# Designing an antibody against the ribonuclease P protein

The target is the protein component of ribonuclease P from *Ligilactobacillus salivarius*, part of the enzyme that trims the 5′ ends of precursor tRNAs. The binder is an antibody Fv, a pair of heavy-chain and light-chain variable domains.

Target sequence: MRKSYRVKKEAEFQTVFTQGQSCANRQFVVYMLEKPDQKHFRVGISVGKKIGNAVARNWVKRRIRQSLTELKPQLKQDCDFLVIARPTVAYMSMAEVKEHLKHVLKLAKVLGE

Starting design: VH: QVQLQESGPGLVKPSETLSLTCTVSGFLDSLDDYHWVRQAPGKGLEWLGVIINFGLPFYNTPFTSRLTISVDTSKNQFSLKLSSVTAADTAVYYCARQPPDEGLHWGQGTLVTVSS VL: EIVLTQSPDFQSVTPKEKVTITCRASQSVSKYLHWYQQKPDQSPKLLIKHASTLESGIPSRFSGSGSGTDFTLTINSLEAEDAATYYCQQGYDLRYTFGQGTKLEIK

Co-folded model of the target and the binder:
Amino acid sequence: MRKSYRVKKEAEFQTVFTQGQSCANRQFVVYMLEKPDQKHFRVGISVGKKIGNAVARNWVKRRIRQSLTELKPQLKQDCDFLVIARPTVAYMSMAEVKEHLKHVLKLAKVLGE
Amino acid sequence: QVQLQESGPGLVKPSETLSLTCTVSGFLDSLDDYHWVRQAPGKGLEWLGVIINFGLPFYNTPFTSRLTISVDTSKNQFSLKLSSVTAADTAVYYCARQPPDEGLHWGQGTLVTVSS
Amino acid sequence: EIVLTQSPDFQSVTPKEKVTITCRASQSVSKYLHWYQQKPDQSPKLLIKHASTLESGIPSRFSGSGSGTDFTLTINSLEAEDAATYYCQQGYDLRYTFGQGTKLEIK
Repeated sequence: MRKSYRVKKEAEFQTVFTQGQSCANRQFVVYMLEKPDQKHFRVGISVGKKIGNAVARNWVKRRIRQSLTELKPQLKQDCDFLVIARPTVAYMSMAEVKEHLKHVLKLAKVLGE
Repeated sequence: QVQLQESGPGLVKPSETLSLTCTVSGFLDSLDDYHWVRQAPGKGLEWLGVIINFGLPFYNTPFTSRLTISVDTSKNQFSLKLSSVTAADTAVYYCARQPPDEGLHWGQGTLVTVSS
Repeated sequence: EIVLTQSPDFQSVTPKEKVTITCRASQSVSKYLHWYQQKPDQSPKLLIKHASTLESGIPSRFSGSGSGTDFTLTINSLEAEDAATYYCQQGYDLRYTFGQGTKLEIK
């Protein structure tokens, strides 16, 4: 995922978190904020300390990023969204991470049908 | 072992607010999800909602306008408020805890009757 | 909304017989299907999590199988104490749903 597709600034994270619409499944919480004039999406990924140590958290982040890269052609372009990993993600394979991310992104209307 | 106990009035008048509290032995764990489920007499189980991360609630669609789930971490409690009740809201109400990668672990249930 | 449809609604069974209860989901729930047993005047009790994982303390005569949309709970040799109502529940969507229940009675 190119860096232009990432929510980099703390203030931008907080804007999506506070103003966005929330959706969740067992594995993820997603906040989505529509950005009508934006040409492509931006995504922020958060993996909390309760998931595990730095190695475990980076493993989860990489699987989320890989899943988003594979889903990229299908994602809503005029939005910023946050993907927040919930503790159950630490128990999952790459295929499971992608499946549940796809599911919650559909709920959040970030992934098309 | 974490134990759950529902408490609140057993009788509520129509149009009023049903209010229940679930007390969790030990601590409310931020890793866990906390649910409310009900069962009308002779009927099946109906999921009402959940609160996650100590403040983010998700409600079953028919209840989104009437239901509030909240947490008081200082008392190790989470609560349900259901407004504008009718006889159709008469049920046994269960609280439930869900640790990561688990199913639901249920409280004992409390019967709430909605009647004049 | 993910709708779960159980079959049968009711079954009268003889002890020692094999009992099969099915649960069909309106869309895939992957492995995230749980089974509960509820005896009269009691809270539901978790039997099986994630389609096939037996909860600690549950007798080995209970088993579960399936993935996606079609799931089965099996009691291989029914005991009298197994007279209860059984519910499936999907944990795939955070807005959980239950099947309508299957009541088992002993002849």

Numbering runs sequentially along each chain, without an antibody numbering scheme. The target site includes two loop arginines, Arg26 and Arg86, and a strand surface containing Ser22 through Asn25, Val29 and Tyr31. Helices contribute Lys50, Pro87, His100 and His103. At the start, the heavy chain meets the arginines, Lys50 and much of the strand surface, while the light chain covers the histidines.

All structures and binding changes here are computed predictions, with nothing measured at the bench. Each variant is built on the running best and compared with it.

## 1. Heavy-chain Asn53 to Asp

Mutating heavy-chain Asn53 to Asp in CDR-H2 leaves predicted affinity about the same. The asparagine only grazes target Val29, whereas the aspartate forms a salt bridge with target Lys50. Heavy-chain Ser30 loses its hydrogen bond to that lysine, so the gain and loss may cancel. The starting design remains the running best.

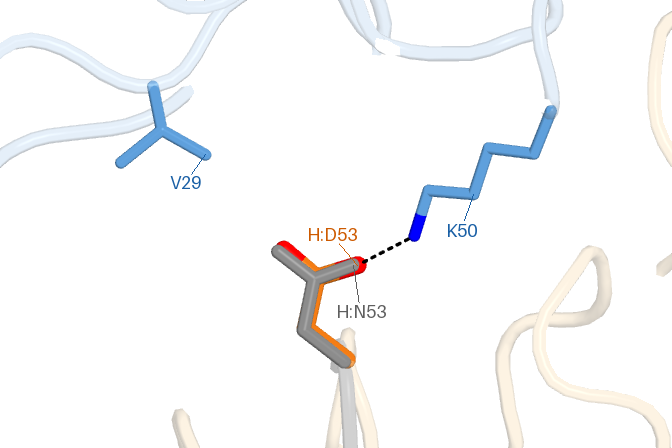
Heavy-chain Asn53 to Asp beside target Val29 and Lys50, with the old side chain gray, the new one orange and target residues blue. Here and below, any dashes link polar atoms that lie close in one sampled model; a bond that most other predictions lack is treated as absent in the text.

## 2. Heavy-chain Asp33 to Gln

With heavy-chain Asp33 to Gln in CDR-H1, predicted affinity is far lower. The aspartate forms salt bridges with both target Arg26 and Arg86, and without it the antibody cannot be placed reliably. Glutamine is longer and neutral, so either shape or charge could be responsible. Asp33 stays.

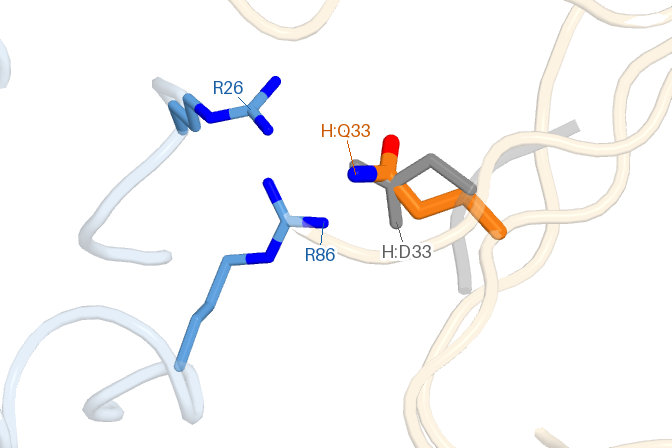
Heavy-chain Asp33 to Gln, with target Arg26 and Arg86.

## 3. Heavy-chain Pro100 to Trp

Heavy-chain Pro100 to Trp, in CDR-H3, sharply lowers predicted affinity. The proline rests against target Pro87, while the variant has no dependable binding geometry. A bulky indole may not fit here, or the loop may need proline's rigidity. The mutation is dropped.

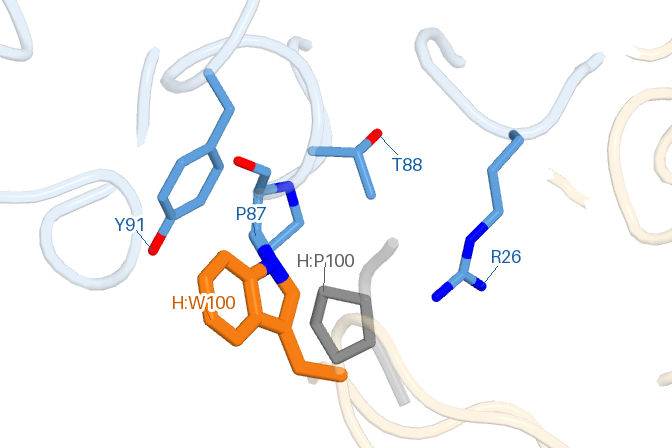
Heavy-chain Pro100 to Trp, with target Arg26, Pro87, Thr88 and Tyr91.

## 4. Heavy-chain Leu31 to Asp, Asn53 to Asp and Gly55 to Arg

This variant combines heavy-chain Leu31 to Asp in CDR-H1 with Asn53 to Asp and Gly55 to Arg in CDR-H2, and predicted affinity is lower. Like the leucine, Asp31 lies against target Lys50 and Pro87. Asp53 gives up a faint contact with target Val29 and finds no steady partner. Arg55 brushes target Phe17 and Tyr31, where glycine had no lasting contact.

None of the new charges forms a salt bridge with the target, which could leave the cost of shedding water unpaid. No single mutation can be blamed, and the set is discarded.

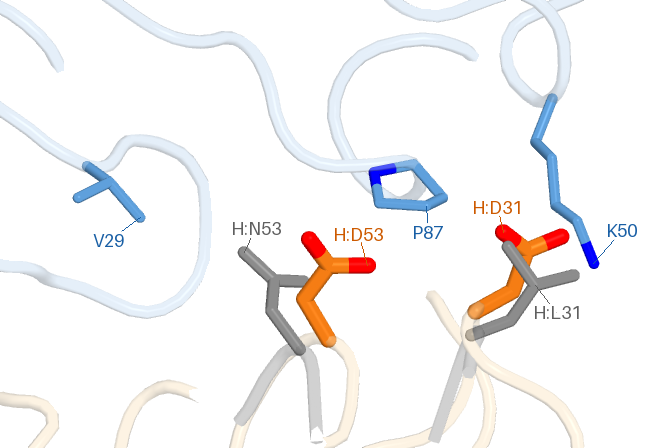
Heavy-chain Leu31 to Asp and Asn53 to Asp, with target Val29, Lys50 and Pro87.

## 5. Heavy-chain Asp33 to Asn

Predicted affinity is much lower for heavy-chain Asp33 to Asn. No trustworthy pose replaces the one bridging target Arg26 and Arg86. Asparagine is nearly the same size as aspartate, which points to negative charge as the feature that matters. The running best keeps Asp33.

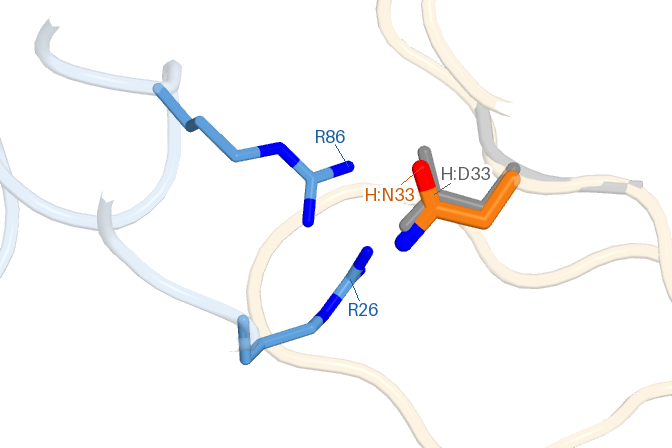
Heavy-chain Asp33 to Asn laid onto the earlier design's pose, with target Arg26 and Arg86.

## 6. Heavy-chain Phe58 to Tyr

Heavy-chain Phe58 to Tyr in CDR-H2 makes little difference to predicted affinity. Both rings sit against target Cys23 and Ala24, and tyrosine adds a hydrogen bond to target Ser22. That bond may merely replace one with water. The variant is not adopted.

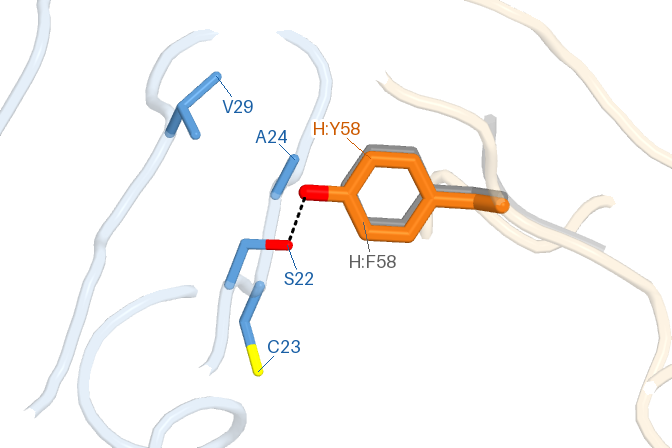
Heavy-chain Phe58 to Tyr, with target Ser22, Cys23, Ala24 and Val29.

## 7. Light-chain Tyr92 to Asp

After light-chain Tyr92 to Asp in CDR-L3, predicted affinity is essentially unchanged. Tyrosine leans on target His100 and His103. Aspartate keeps only His103, but adds a hydrogen bond to it.

Elsewhere, light-chain Tyr32 loses its hydrogen bond to target His100, heavy-chain Leu31 loses its packing against target Lys50, and heavy-chain Pro100 no longer rests on target Pro87. Heavy-chain Phe58 gains contact with target Ser22. The changes seem to balance, and Tyr92 stays.

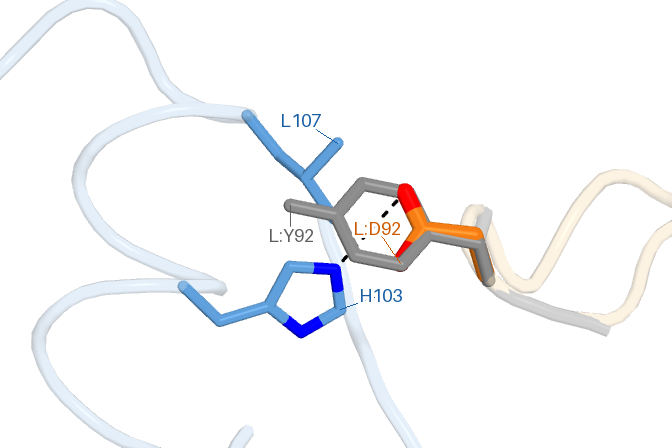
Light-chain Tyr92 to Asp, with the old binder laid onto the new pose beside target His103 and Leu107.

## 8. Light-chain Tyr92 to Glu

Light-chain Tyr92 to Glu lowers predicted affinity. Glutamate also keeps target His103 and loses His100, but lacks aspartate's hydrogen bond. Light-chain Tyr32 and Leu94 stop packing against target His100 and Asn25, respectively. Since both acids carry the same charge, glutamate's extra length may position it less well. The starting design still stands.

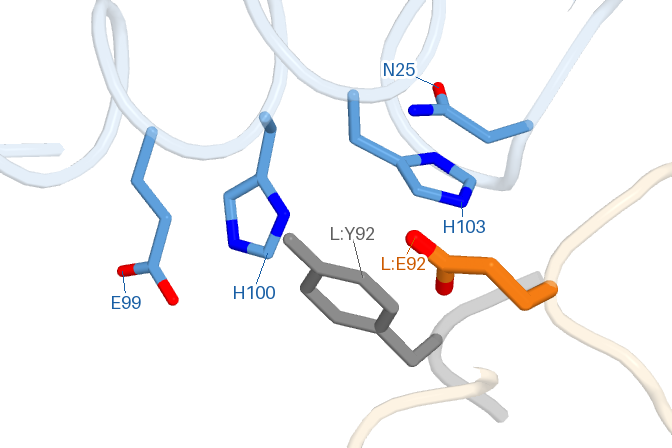
Light-chain Tyr92 to Glu, with target Asn25, Glu99, His100 and His103.

## 9. Light-chain Tyr96 to Trp

With light-chain Tyr96 to Trp in CDR-L3, predicted affinity is higher. Tyrosine only skims target Arg26 and tryptophan has no consistent target contact, so the contacts do not explain the gain. The larger ring might support neighboring antibody loops. This variant becomes the running best.

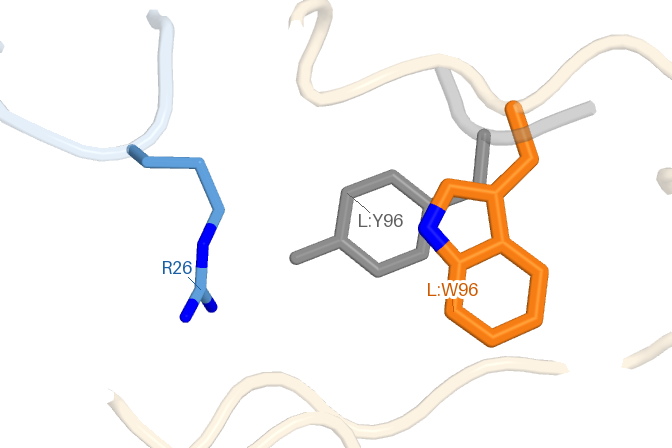
Light-chain Tyr96 to Trp, with target Arg26.

## 10. Heavy-chain Gly55 to Arg

Heavy-chain Gly55 to Arg, now as a single mutation, gives higher predicted affinity. Neither residue holds a steady contact with the target, leaving the cause unclear, though replacing flexible glycine could restrain CDR-H2. Arg55 joins the running best. It was also part of variant 4, a reminder that an unfavorable combination can contain a mutation worth testing alone.

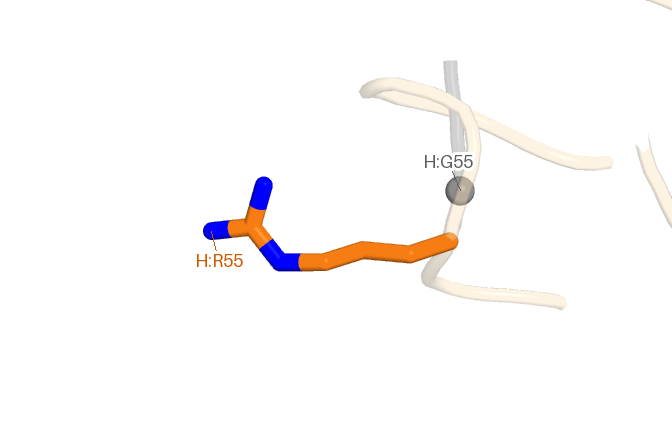
Heavy-chain Gly55 to Arg, with no target residue close enough to be drawn.

## 11. Light-chain Leu94 to Phe

For light-chain Leu94 to Phe in CDR-L3, predicted affinity is far lower. Leucine fits against target Ala24 and Asn25, but the variant's placement on the target is uncertain. A broad, rigid ring may be too much for this patch of strand. Leu94 is retained.

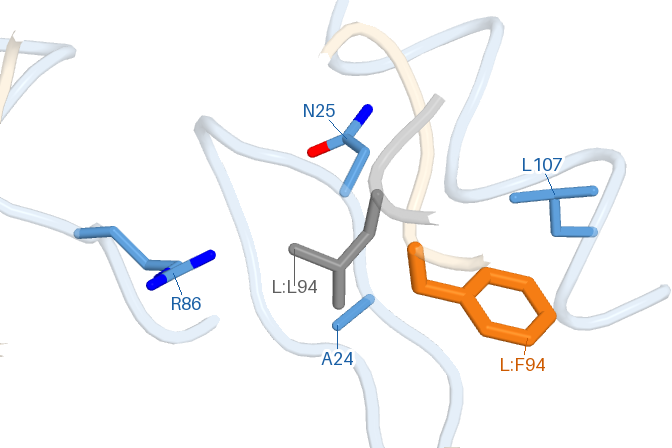
Light-chain Leu94 to Phe, with target Ala24, Asn25, Arg86 and Leu107.

## 12. Heavy-chain Leu31 to Asp, Pro57 to Thr and Phe58 to Tyr

Together, heavy-chain Leu31 to Asp, Pro57 to Thr and Phe58 to Tyr yield higher predicted affinity. Asp31 preserves leucine's packing against target Lys50 and Pro87 and, unlike in variant 4, forms a salt bridge with the lysine. Position 57, in CDR-H2, has no stable target contact before or after. Tyr58 stays against target Cys23 and Ala24 and adds its hydrogen bond to Ser22.

Other contacts shift too. Heavy-chain Arg55 now hydrogen-bonds to target Tyr31. Target Arg26 gains a backbone hydrogen bond with heavy-chain Gln98, loses one with heavy-chain Pro100, and picks up packing from light-chain Leu94.

Pairing an acid with the lysine plausibly helps, but this variant cannot separate the contributions. All three mutations enter the running best.

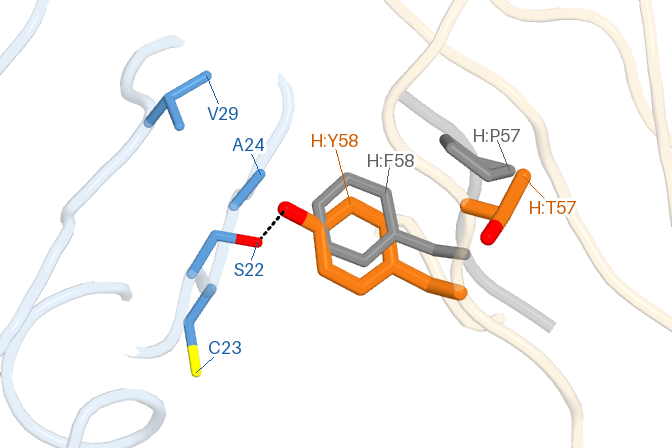
Heavy-chain Phe58 to Tyr and Pro57 to Thr, with target Ser22, Cys23, Ala24 and Val29.

## 13. Light-chain Gly91 to His

Light-chain Gly91 to His in CDR-L3 leaves predicted affinity roughly level. Both residues make only glancing contact with target Arg26. A salt bridge appears between light-chain Lys31 and target Glu96 without evident net benefit, and Gly91 stays.

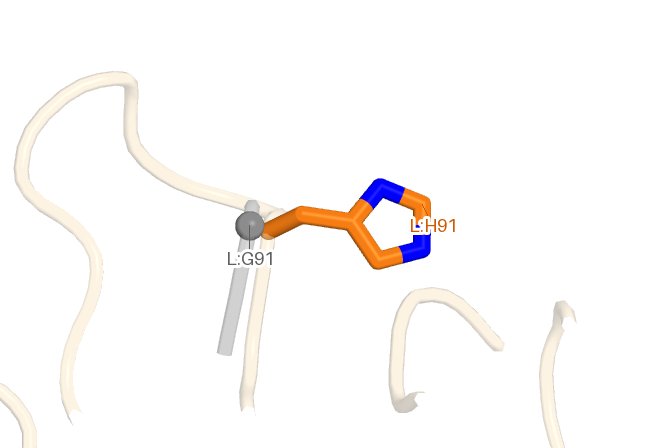
Light-chain Gly91 to His, with no target residue near enough to be drawn.

## 14. Heavy-chain Leu56 to Met

With heavy-chain Leu56 to Met in CDR-H2, predicted affinity is much lower. Both side chains press against target Val29, so the contacts alone do not account for the large drop. Branched leucine may fit more snugly than the longer, more flexible methionine. The mutation is set aside.

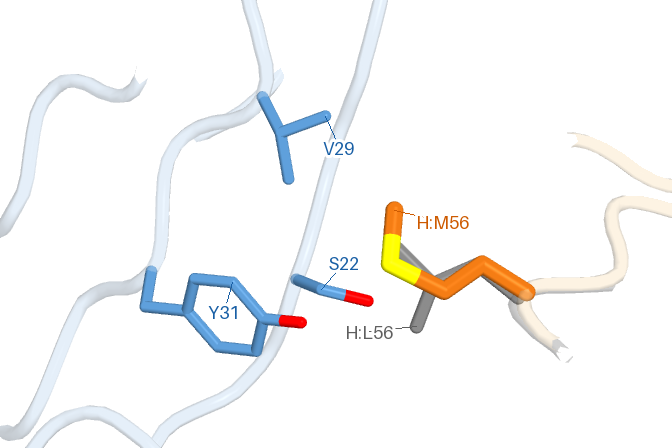
Heavy-chain Leu56 to Met, with target Ser22, Val29 and Tyr31.

## 15. Heavy-chain Asp33 to Leu

Heavy-chain Asp33 to Leu sends predicted affinity far lower. Leucine cannot form the salt bridges to target Arg26 and Arg86, and no convincing bound arrangement emerges. As with glutamine and asparagine, the missing charge is the likely cause. Asp33 remains.

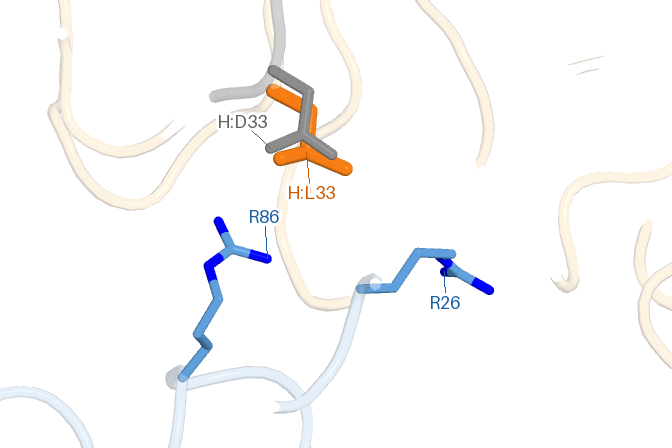
Heavy-chain Asp33 to Leu, with target Arg26 and Arg86.

## 16. Heavy-chain Tyr58 to Phe

Reverting heavy-chain Tyr58 to Phe hardly moves predicted affinity. The ring still covers target Cys23 and Ala24, though the hydrogen bond to Ser22 disappears and heavy-chain Asp31 loses its packing against target Lys50. As in variant 6, the hydroxyl seems dispensable, suggesting that variant 12 owes its gain mainly to Asp31, Thr57 or both. The running best keeps Tyr58.

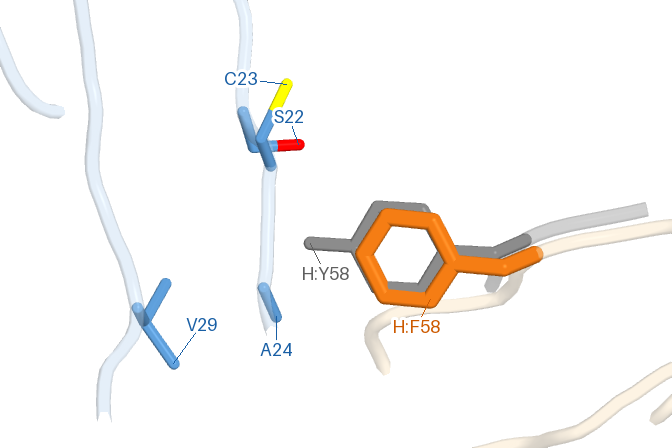
Heavy-chain Tyr58 to Phe, with target Ser22, Cys23, Ala24 and Val29.

## The final design

The best design overall is variant 12, which carries light-chain Tyr96 to Trp and heavy-chain Leu31 to Asp, Gly55 to Arg, Pro57 to Thr and Phe58 to Tyr. Its predicted affinity is far higher than the starting design's, and its interface is modelled with confidence.

Final design: VH: QVQLQESGPGLVKPSETLSLTCTVSGFLDSDDDYHWVRQAPGKGLEWLGVIINFRLTYYNTPFTSRLTISVDTSKNQFSLKLSSVTAADTAVYYCARQPPDEGLHWGQGTLVTVSS VL: EIVLTQSPDFQSVTPKEKVTITCRASQSVSKYLHWYQQKPDQSPKLLIKHASTLESGIPSRFSGSGSGTDFTLTINSLEAEDAATYYCQQGYDLRWTFGQGTKLEIK

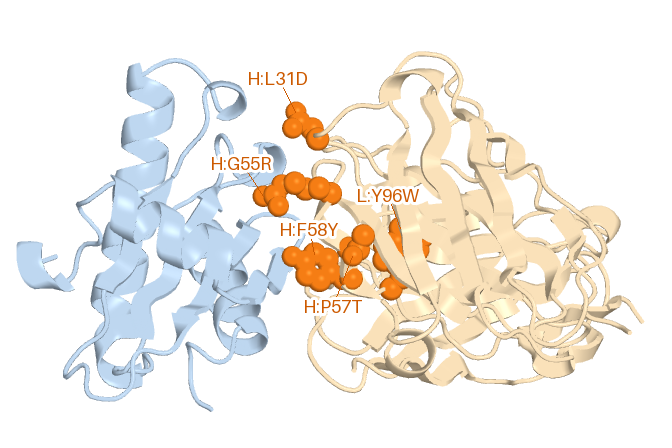
The final complex, with the target pale blue, the antibody pale orange and side chains that differ from the start as orange spheres.

## What this target wants from a binder

The predictions favor well-placed acids facing the target's basic residues. The clearest case is heavy-chain Asp33, which pairs with target Arg26 and Arg86 and tolerates none of the neutral replacements tried. Heavy-chain Asp29 and Asp31 pair with target Lys50 in the final model, although an acid at heavy-chain position 53 brings no gain.

Around those charges, the predictions favor compact nonpolar side chains: heavy-chain Leu56 on target Val29, heavy-chain Pro100 on target Pro87, and light-chain Leu94 on target Ala24 and Asn25. Either Phe or Tyr serves at heavy-chain position 58, and either Tyr or Asp at light-chain position 92, beside target His103. Light-chain Trp96 and heavy-chain Arg55 each raise predicted affinity, possibly through the antibody's own structure.

The predictions argue against removing the charge at heavy-chain position 33, putting large aromatics at heavy-chain position 100 or light-chain position 94, and using Met at heavy-chain position 56 or Glu at light-chain position 92.